# Side-chain swaps in a nanobody against ribonuclease P protein component 1

An asparagine in a helix of archaeal ribonuclease P protein component 1 sits between a proline and a leucine, offering both its amide and its backbone for hydrogen bonds. This protein is the target, and the binder is a nanobody. Every structure here is computed, as is every verdict on whether a swap helps, hurts or preserves binding.

Target sequence: MSDRKITPLNIAQHELIGLEVEVIESSHPNLIGVKGKVIDETKNLLILELKNGRRVKVPKSICVFRFFISEKHRIVVKGEEIAKSPDERLKKCVKRW

Starting binder: QVQLVESGGGSVQPGGSLRLSCVVSGYTEDIYFVGWFRQVPGKGLEWVSGINLDTGYTYYADSVKGRFTISQDNAKNTVYLQMNSLKPEDTAMYYCAARDYDDEDGVEYVYWGKGTQVTVSS

Predicted starting complex, target first:
């Protein structure tokens, strides 16, 4: 089952594996326009599977990403906002006082 | 073999327009992204614009946004760069280049044209 609605405000606390993503900005021109499905993630990288099945390691911090949430919804995220390990990024349970 | 051939360069006055063409020929079914680069003598290559042939999304360097438009004509295997409001600083050799899903990394510009000269001067 899909989670709650993914928004620009909460995408950094959402599981990214399985989402289609496109690099829309990067300081490395070769990364601009790379599109694929997120199949793995580290603190500093998204691992994308391209249309032909090849895997590309994409540094988060130098890129801006367009995530395809559904047929109608795209969310643009600066890669530095998601440059955390998956464990740290997804564990956003903050104790309330 | 994949070949890229640029054309449409030339000399214009500031404020003028040119349209560059990049014809992609050969075994092209895995070509997914075409970009334009430019080079002023004595300087490195500068990425200018690109288009993802699968999605149709277009991309531009900040220096050309609003003035340049990249497009494709799939029937002719051709990518165009429409350059409007040209400035002297746009003077450069312009190269088209392509990325292929079937190369080892999938992100390298592995095919390059020989370039077409654009000169903007009064």
């Amino acid at each position: 089952m899909s989670d709650r609605k993914i928004t620009p405000l909460n995408i950094a606390q959402h599981e990214l594996i399985g989402l289609e993503v496109e690099v829309i900005e990067s300081s490395h021109p070769n990364l601009i326009g790379v599109k694929g499905k997120v199949i793995d993630e580290t603190k500093n990288l998204l691992i994308l599977e391209l249309k032909n099945g090849r895997r590309v390691k994409v540094p988060k911090s130098i890129c801006v990403f367009r995530f395809f949430i559904s047929e109608k919804h795209r969310i643009v995220v600066k890669g530095e906002e998601i440059a955390k390990s998956p464990d740290e990024r997804l564990k956003k349970c903050v104790k309330r006082w | 073999q994949v070949q890229l051939v640029e054309s449409g360069g030339g000399s214009v006055q500031p404020g003028g327009s040119l349209r560059l063409s990049c014809v992609v020929s050969g075994y092209t079914e895995d070509i997914y992204f075409v970009g334009w680069f430019r080079q002023v003598p004595g300087k490195g290559l500068e990425w200018v614009s690109g288009i993802n042939l699968d999605t149709g999304y277009t991309y531009y360097a900040d220096s050309v946004k609003g003035r340049f438009t990249i497009s494709q004509d799939n029937a002719k295997n051709t990518v165009y760069l429409q350059m409007n409001s040209l400035k002297p600083e746009d003077t450069a050799m312009y190269y088209c280049a392509a990325r292929d899903y079937d190369d080892e990394d999938g992100v390298e510009y592995v095919y390059w044209g020989k370039g077409t000269q654009v000169t903007v001067s009064s």

Numbering runs sequentially along each chain and follows no antibody scheme.

## Trial 1: R to K at position 99, D to N at position 102

In the binder's CDR3, R99 hydrogen-bonds to the backbone of target N30 and I32, and the backbone of D102 bonds to target R54. With both swaps in place, predicted binding matches the starting design, which remains the current lead. K99 keeps both bonds, while N102 only grazes target N52 and R54.

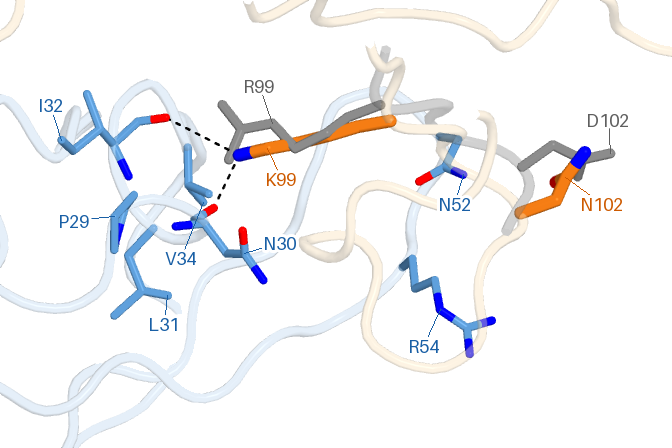
Swaps at 99 and 102 near target N30, I32 and R54, with old side chains gray, new ones orange and target residues blue. Each close-up shows one of several predicted models, with close polar atoms joined by dashes; the text follows the consensus of the predictions, so the two can differ.

## Trial 2: T to D at position 55, Y to D at 57, R to K at 99, D to N at 102

The previous pair returns with two CDR2 swaps. T55 rests against target K35, and Y57 against target E22, R66 and F68. Together, the swaps push predicted binding upward, and this becomes the current lead.

D55 forms a salt bridge with K35, though D57 sits near the like-charged E22 and contacts with I32 and G33 thin out. Since the CDR3 pair alone was neutral, the gain probably comes from CDR2.

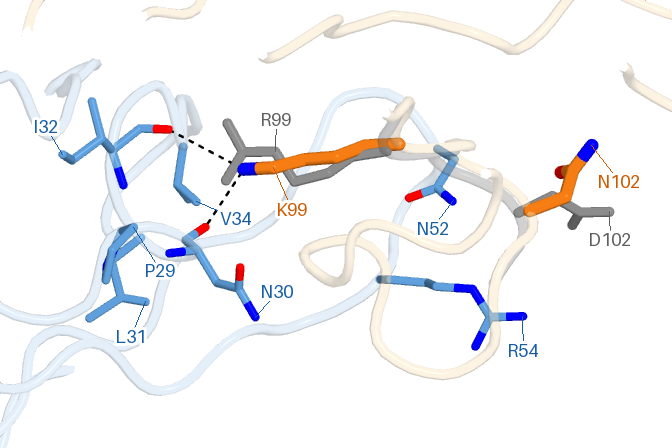
Swaps at 99 and 102 near target N30, I32 and R54.

## Trial 3: D to R at position 55, Y to T at position 109

D55 pairs with target K35, and Y109 in CDR3 leans on target N30. Compared with the current lead, the variant gives far looser predicted binding. It has no reliable placement on the target. Repulsion between arginine and K35, or the missing ring, could be responsible.

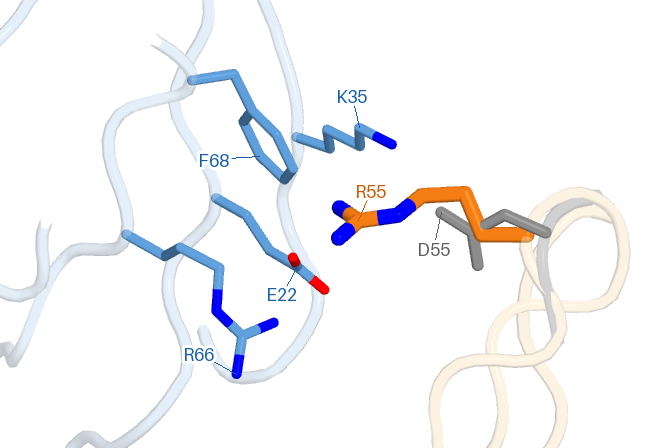
D to R at position 55, overlaid on the earlier pose near target E22, K35 and R66.

## Trial 4: D to N at position 57, Y to Q at position 109

D57 lies near target E22, and Y109 covers target N30. Once both are swapped, the modelled grip is much weaker, with no dependable pose. Neutralizing D57 should ease repulsion, so suspicion falls on losing Y109.

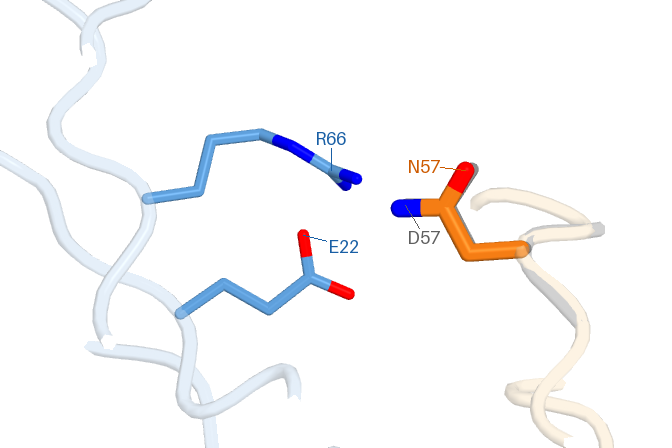
D to N at position 57, overlaid on the earlier pose near target E22 and R66.

## Trial 5: E to S at position 29, F to V at 33, N to D at 102, G to L at 106

In CDR1, E29 has no steady contact and F33 touches target G33. N102 grazes target N52 and R54, and G106 grazes target L50. These swaps render the binder far less potent in the prediction, and its position is uncertain. Leucine may not suit a loop shaped around glycine, but that swap is not isolated.

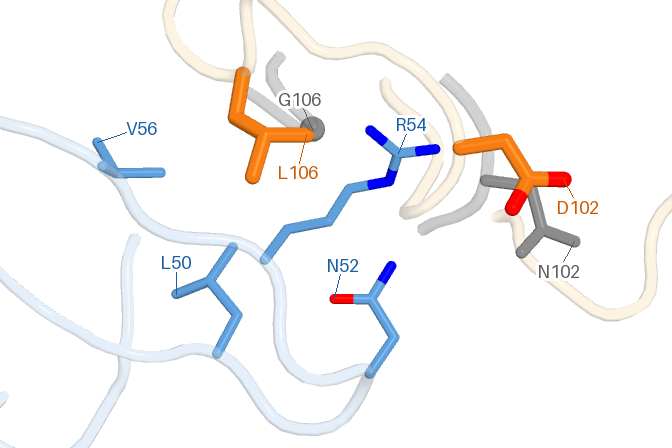
Swaps at 102 and 106 near target L50, N52, R54 and V56.

## Trial 6: K to Y at position 99

K99 hydrogen-bonds to the backbone of target N30. The predicted effect is strongly affinity-reducing, and no trustworthy complex emerges. A rigid ring probably cannot reach the backbone as lysine's flexible, charged arm does.

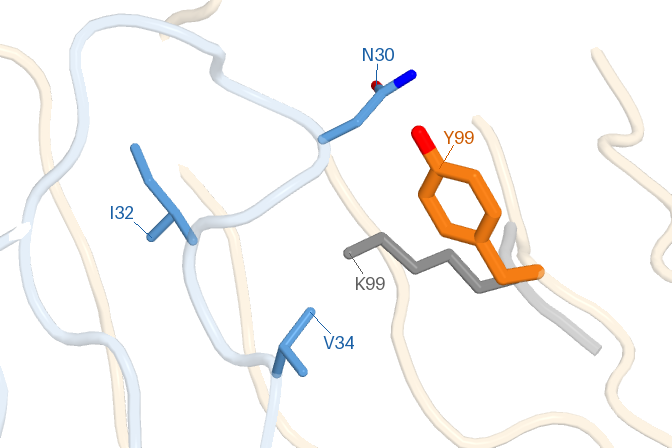
K to Y at position 99, overlaid on the earlier pose near target N30, I32 and V34.

## Trial 7: K to R at position 99

The same lysine, bonded to target N30, reverts to arginine. With R99 in place, the binder is expected to match the current lead, which keeps K99. Arginine bonds to the backbone of both N30 and I32, suggesting that either long, positive donor serves here.

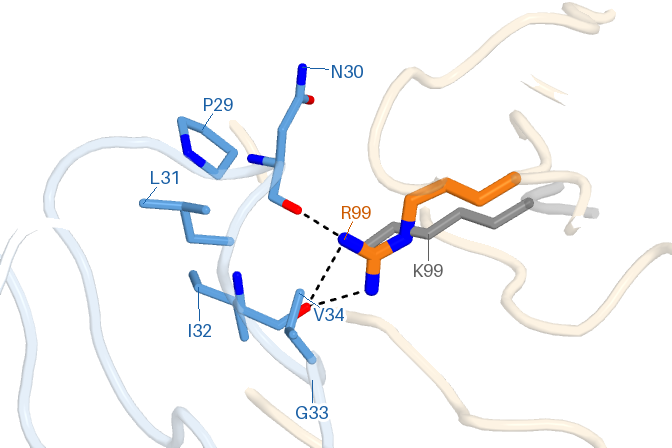
K to R at position 99 near target N30 and I32.

## Trial 8: F to L at position 33, N to L at 52, D to I at 55, Y to R at 109

Binder F33 touches target G33, and binder N52 brushes it. D55 pairs with target K35, and Y109 covers target N30. The set pushes predicted binding sharply downward and leaves the pose unresolved. Losing the salt bridge or Y109 could each explain this.

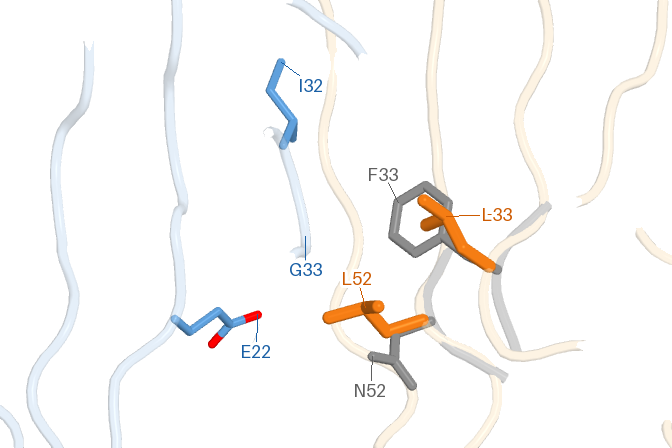
Swaps at 33 and 52, overlaid on the earlier pose near target E22, I32 and G33.

## Trial 9: E to P at position 104, D to S at position 105

In CDR3, the backbone of E104 bonds to target R54, while D105 skims target V56. Compared with the current lead, the pair produces tighter predicted binding and is carried forward.

Both new residues touch those partners only lightly, so contacts do not explain the gain. Proline may stiffen the loop, or shedding two acids may relieve repulsion within it.

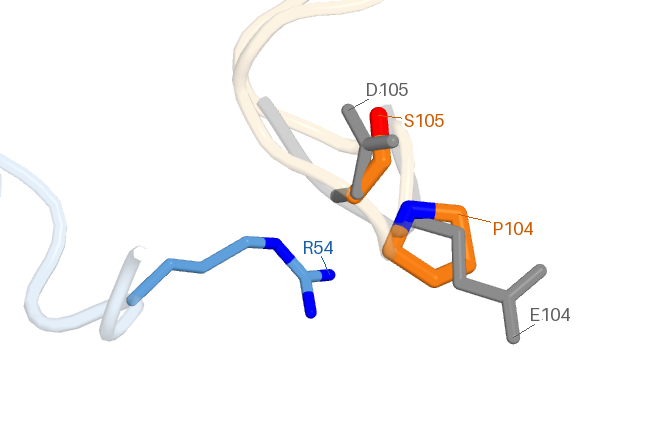
Swaps at 104 and 105 near target R54.

## Trial 10: S to Y at position 105, V to I at position 107

S105 skims target V56, and V107 sits against target V34 and V56. Once swapped, the binder is predicted to grip about as tightly as the current lead, which stands. I107 also reaches N30, but Y105 remains peripheral. Extra bulk seems to buy little here.

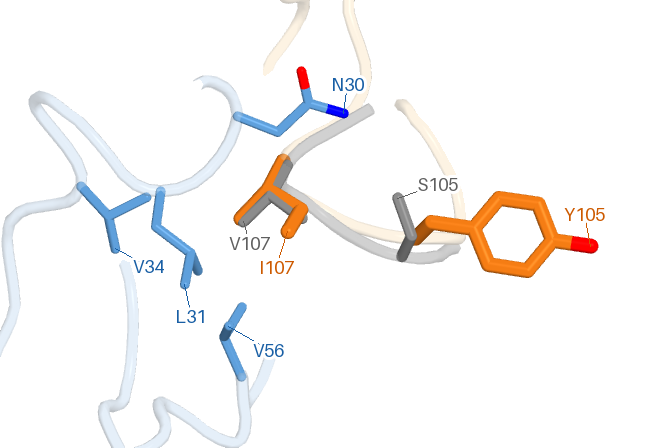
Swaps at 105 and 107 near target N30, V34 and V56.

## Trial 11: D to Y at position 54, Y to L at position 59

In CDR2, D54 forms a salt bridge with target K51. Y59 hydrogen-bonds to target E22 and lies against I32 and G33. The swaps render the modelled binder far less potent, with no credible docking. Tyrosine lacks the charge and leucine the hydroxyl, and either loss may matter.

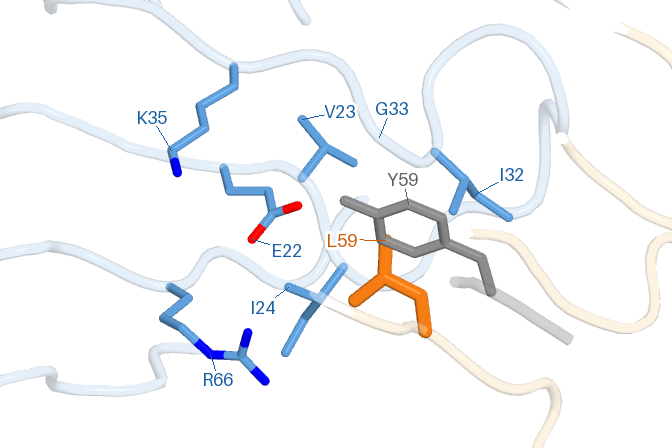
Y to L at position 59 near target E22, I32 and G33.

## Trial 12: N to Q at position 52, N to I at position 102

Binder N52 brushes target G33, and the backbone of N102 now bonds to target R54. The pair is predicted to be affinity-neutral and is set aside.

Q52 reaches the G33 backbone, and I102 keeps the R54 bond, which needs no particular side chain. Binder D57 trades a salt bridge with target K35 for one with R66, while D103 loses its R54 bond. Gains and losses may cancel.

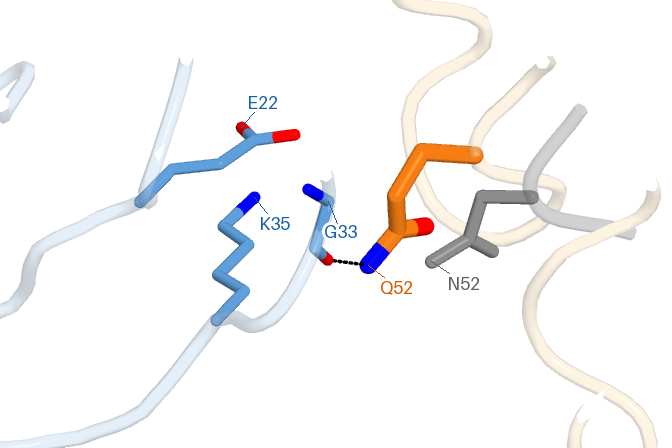
N to Q at position 52 near target E22, G33 and K35.

## Trial 13: Y to D at position 109

Y109 lies against target N30. With aspartate in place, the binder is predicted to fall far short of the current lead and finds no convincing pose. This isolated swap fits the earlier losses with T, Q and R, suggesting that the ring's broad surface matters.

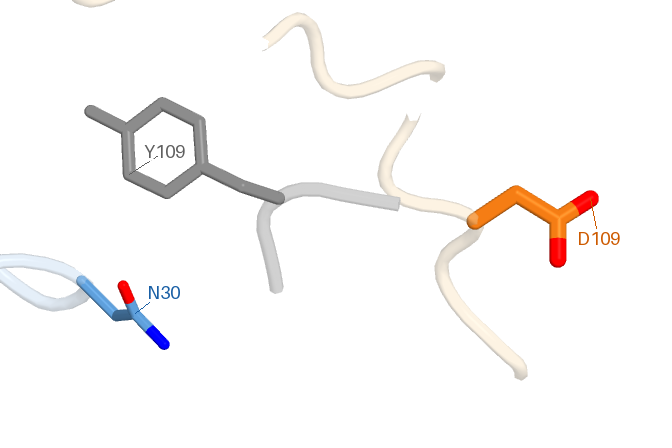
Y to D at position 109, overlaid on the earlier pose near target N30.

## Trial 14: K to S at position 99

K99 reaches the backbone of target N30. Serine pushes predicted binding steeply downward, and the placement becomes unreliable. It can donate a hydrogen bond, but is uncharged and probably too short.

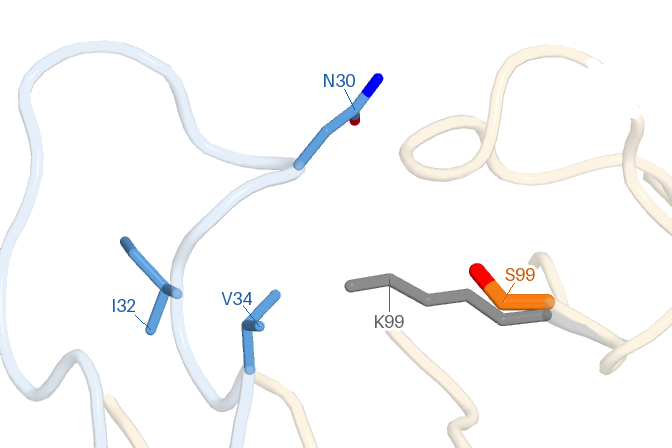
K to S at position 99, overlaid on the earlier pose near target N30, I32 and V34.

## Trial 15: F to V at position 33

Binder F33 touches target G33. Compared with the current lead, valine produces tighter computed binding and is kept.

V33 still meets G33, and binder N52 regains its bond to the G33 backbone. Binder D57 loses its bridge to K35, and both it and D55 lie near target E22. The smaller side chain may let CDR2 settle closer. This swap alone is unlikely to explain trial 5.

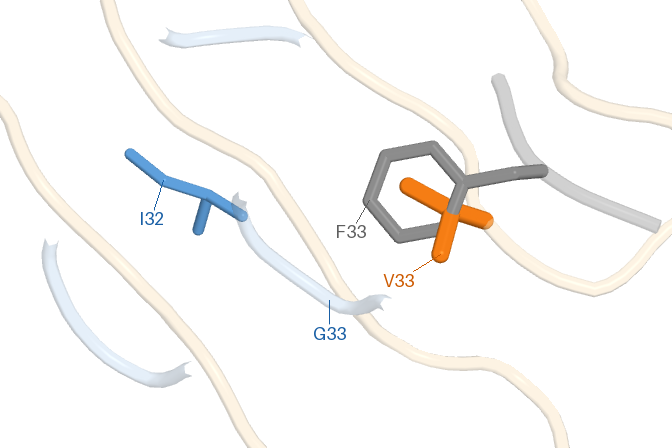
F to V at position 33 near target I32 and G33.

## Trial 16: E to S at position 29, E to D at position 108

Binder E29 has no steady partner, while E108 in CDR3 hydrogen-bonds to target N30. Once both are swapped, the predicted grip tightens, and this becomes the current lead.

S29 stays clear of the target, D108 keeps the bond, and binder V107 now touches N30 too. The shorter acid may draw the loop inward, though a contribution from S29 cannot be excluded.

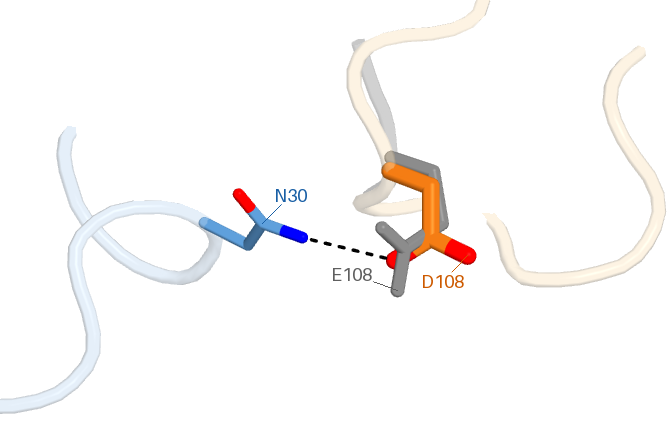
E to D at position 108 near target N30.

## Trial 17: Y to G at position 101

Y101 in CDR3 spreads over target L50, K51 and N52, and its backbone bonds to that asparagine. Glycine renders the binder far less potent by prediction, with no settled pose. It removes the whole ring and probably loosens the loop.

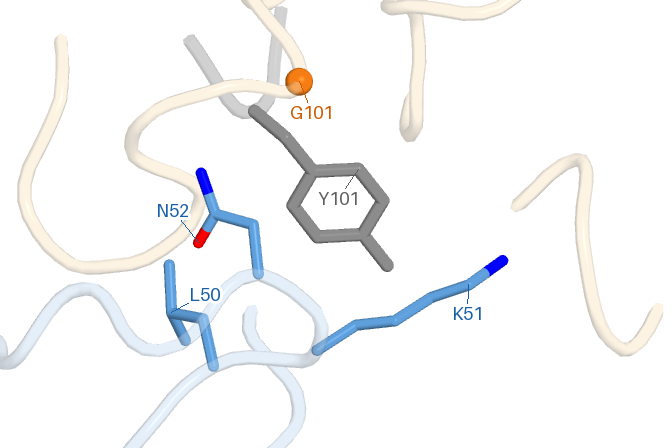
Y to G at position 101, overlaid on the earlier pose near target L50, K51 and N52.

## Trial 18: V to T at position 33, K to D at position 99

V33 touches target G33, while K99 rests on target N30 and bonds to the N30 and I32 backbone. The computed verdict is strongly affinity-reducing, without a reliable complex. Aspartate cannot donate to backbone carbonyls, making it the likelier cause, though threonine is untested alone.

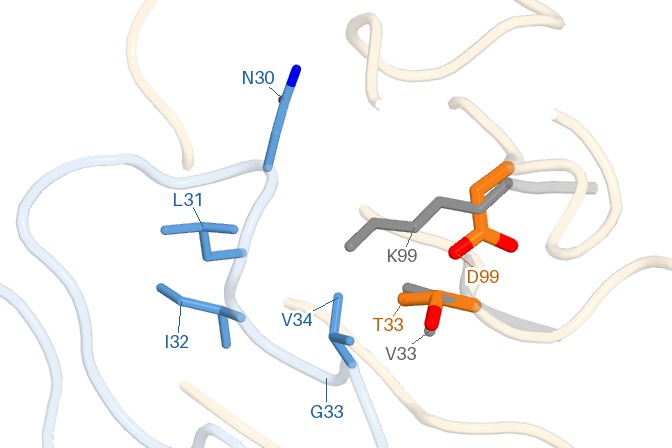
Swaps at 33 and 99, overlaid on the earlier pose near target N30, I32 and G33.

## Trial 19: K to R at position 99, D to E at position 108

Both residues hydrogen-bond to target N30, and K99 also bonds to I32. With both reversions in place, the binder is predicted to trail the current lead by a wide margin.

The hydrogen bonds survive, but position 99 no longer rests on N30, and binder V107 loses target V34. Two longer side chains may crowd this spot. Both were tolerated in earlier designs, so the contacts only partly explain the drop.

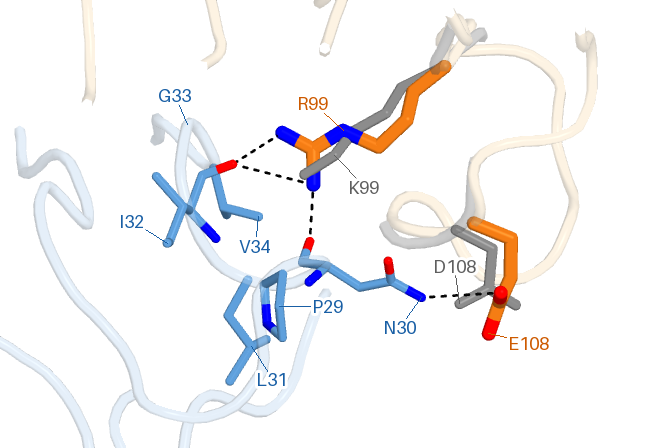
Swaps at 99 and 108 near target N30, I32 and V34.

## What this target wants from a binder

The best design comes from trial 16 and combines the swaps of trials 2, 9, 15 and 16. Its predicted binding is far better than the start's, with moderate confidence in the interface.

Final binder: QVQLVESGGGSVQPGGSLRLSCVVSGYTSDIYVVGWFRQVPGKGLEWVSGINLDDGDTYYADSVKGRFTISQDNAKNTVYLQMNSLKPEDTAMYYCAAKDYNDPSGVDYVYWGKGTQVTVSS

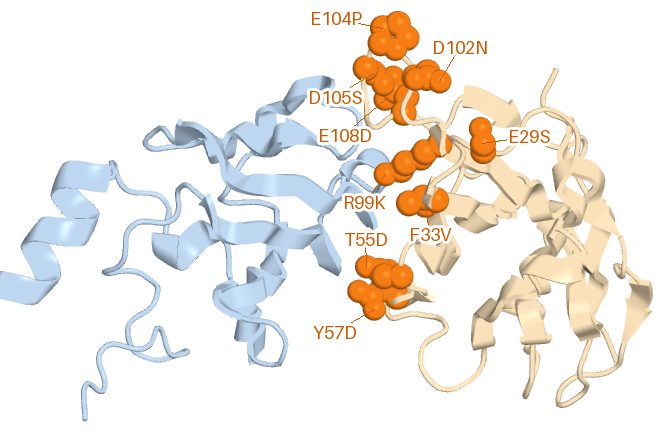
The final complex, with the target pale blue, the binder pale orange and side chains changed from the start as orange spheres.

Around target N30, the predictions favor a long, positive donor at binder position 99, tyrosine at 109, and valine or isoleucine at 107. The best combination pairs K99 with the short acid D108. Binder Y101 covers target L50 to N52, while the backbone of D103 and P104 holds target R54.

Against target G33, the predictions prefer valine to phenylalanine at binder position 33, with an amide at 52. Binder D54, D55 and D57 meet target K51, K35 and R66, respectively, and Y59 bonds to target E22, though none of these is tested alone. In the framework, W47 rests on target P29 and I32, and K65 pairs with target E25.

The predictions argue against short, acidic or aromatic residues at 99, removing the rings at 101 or 109, and restoring R99 and E108 together. Positions 102 and 105 appear more forgiving.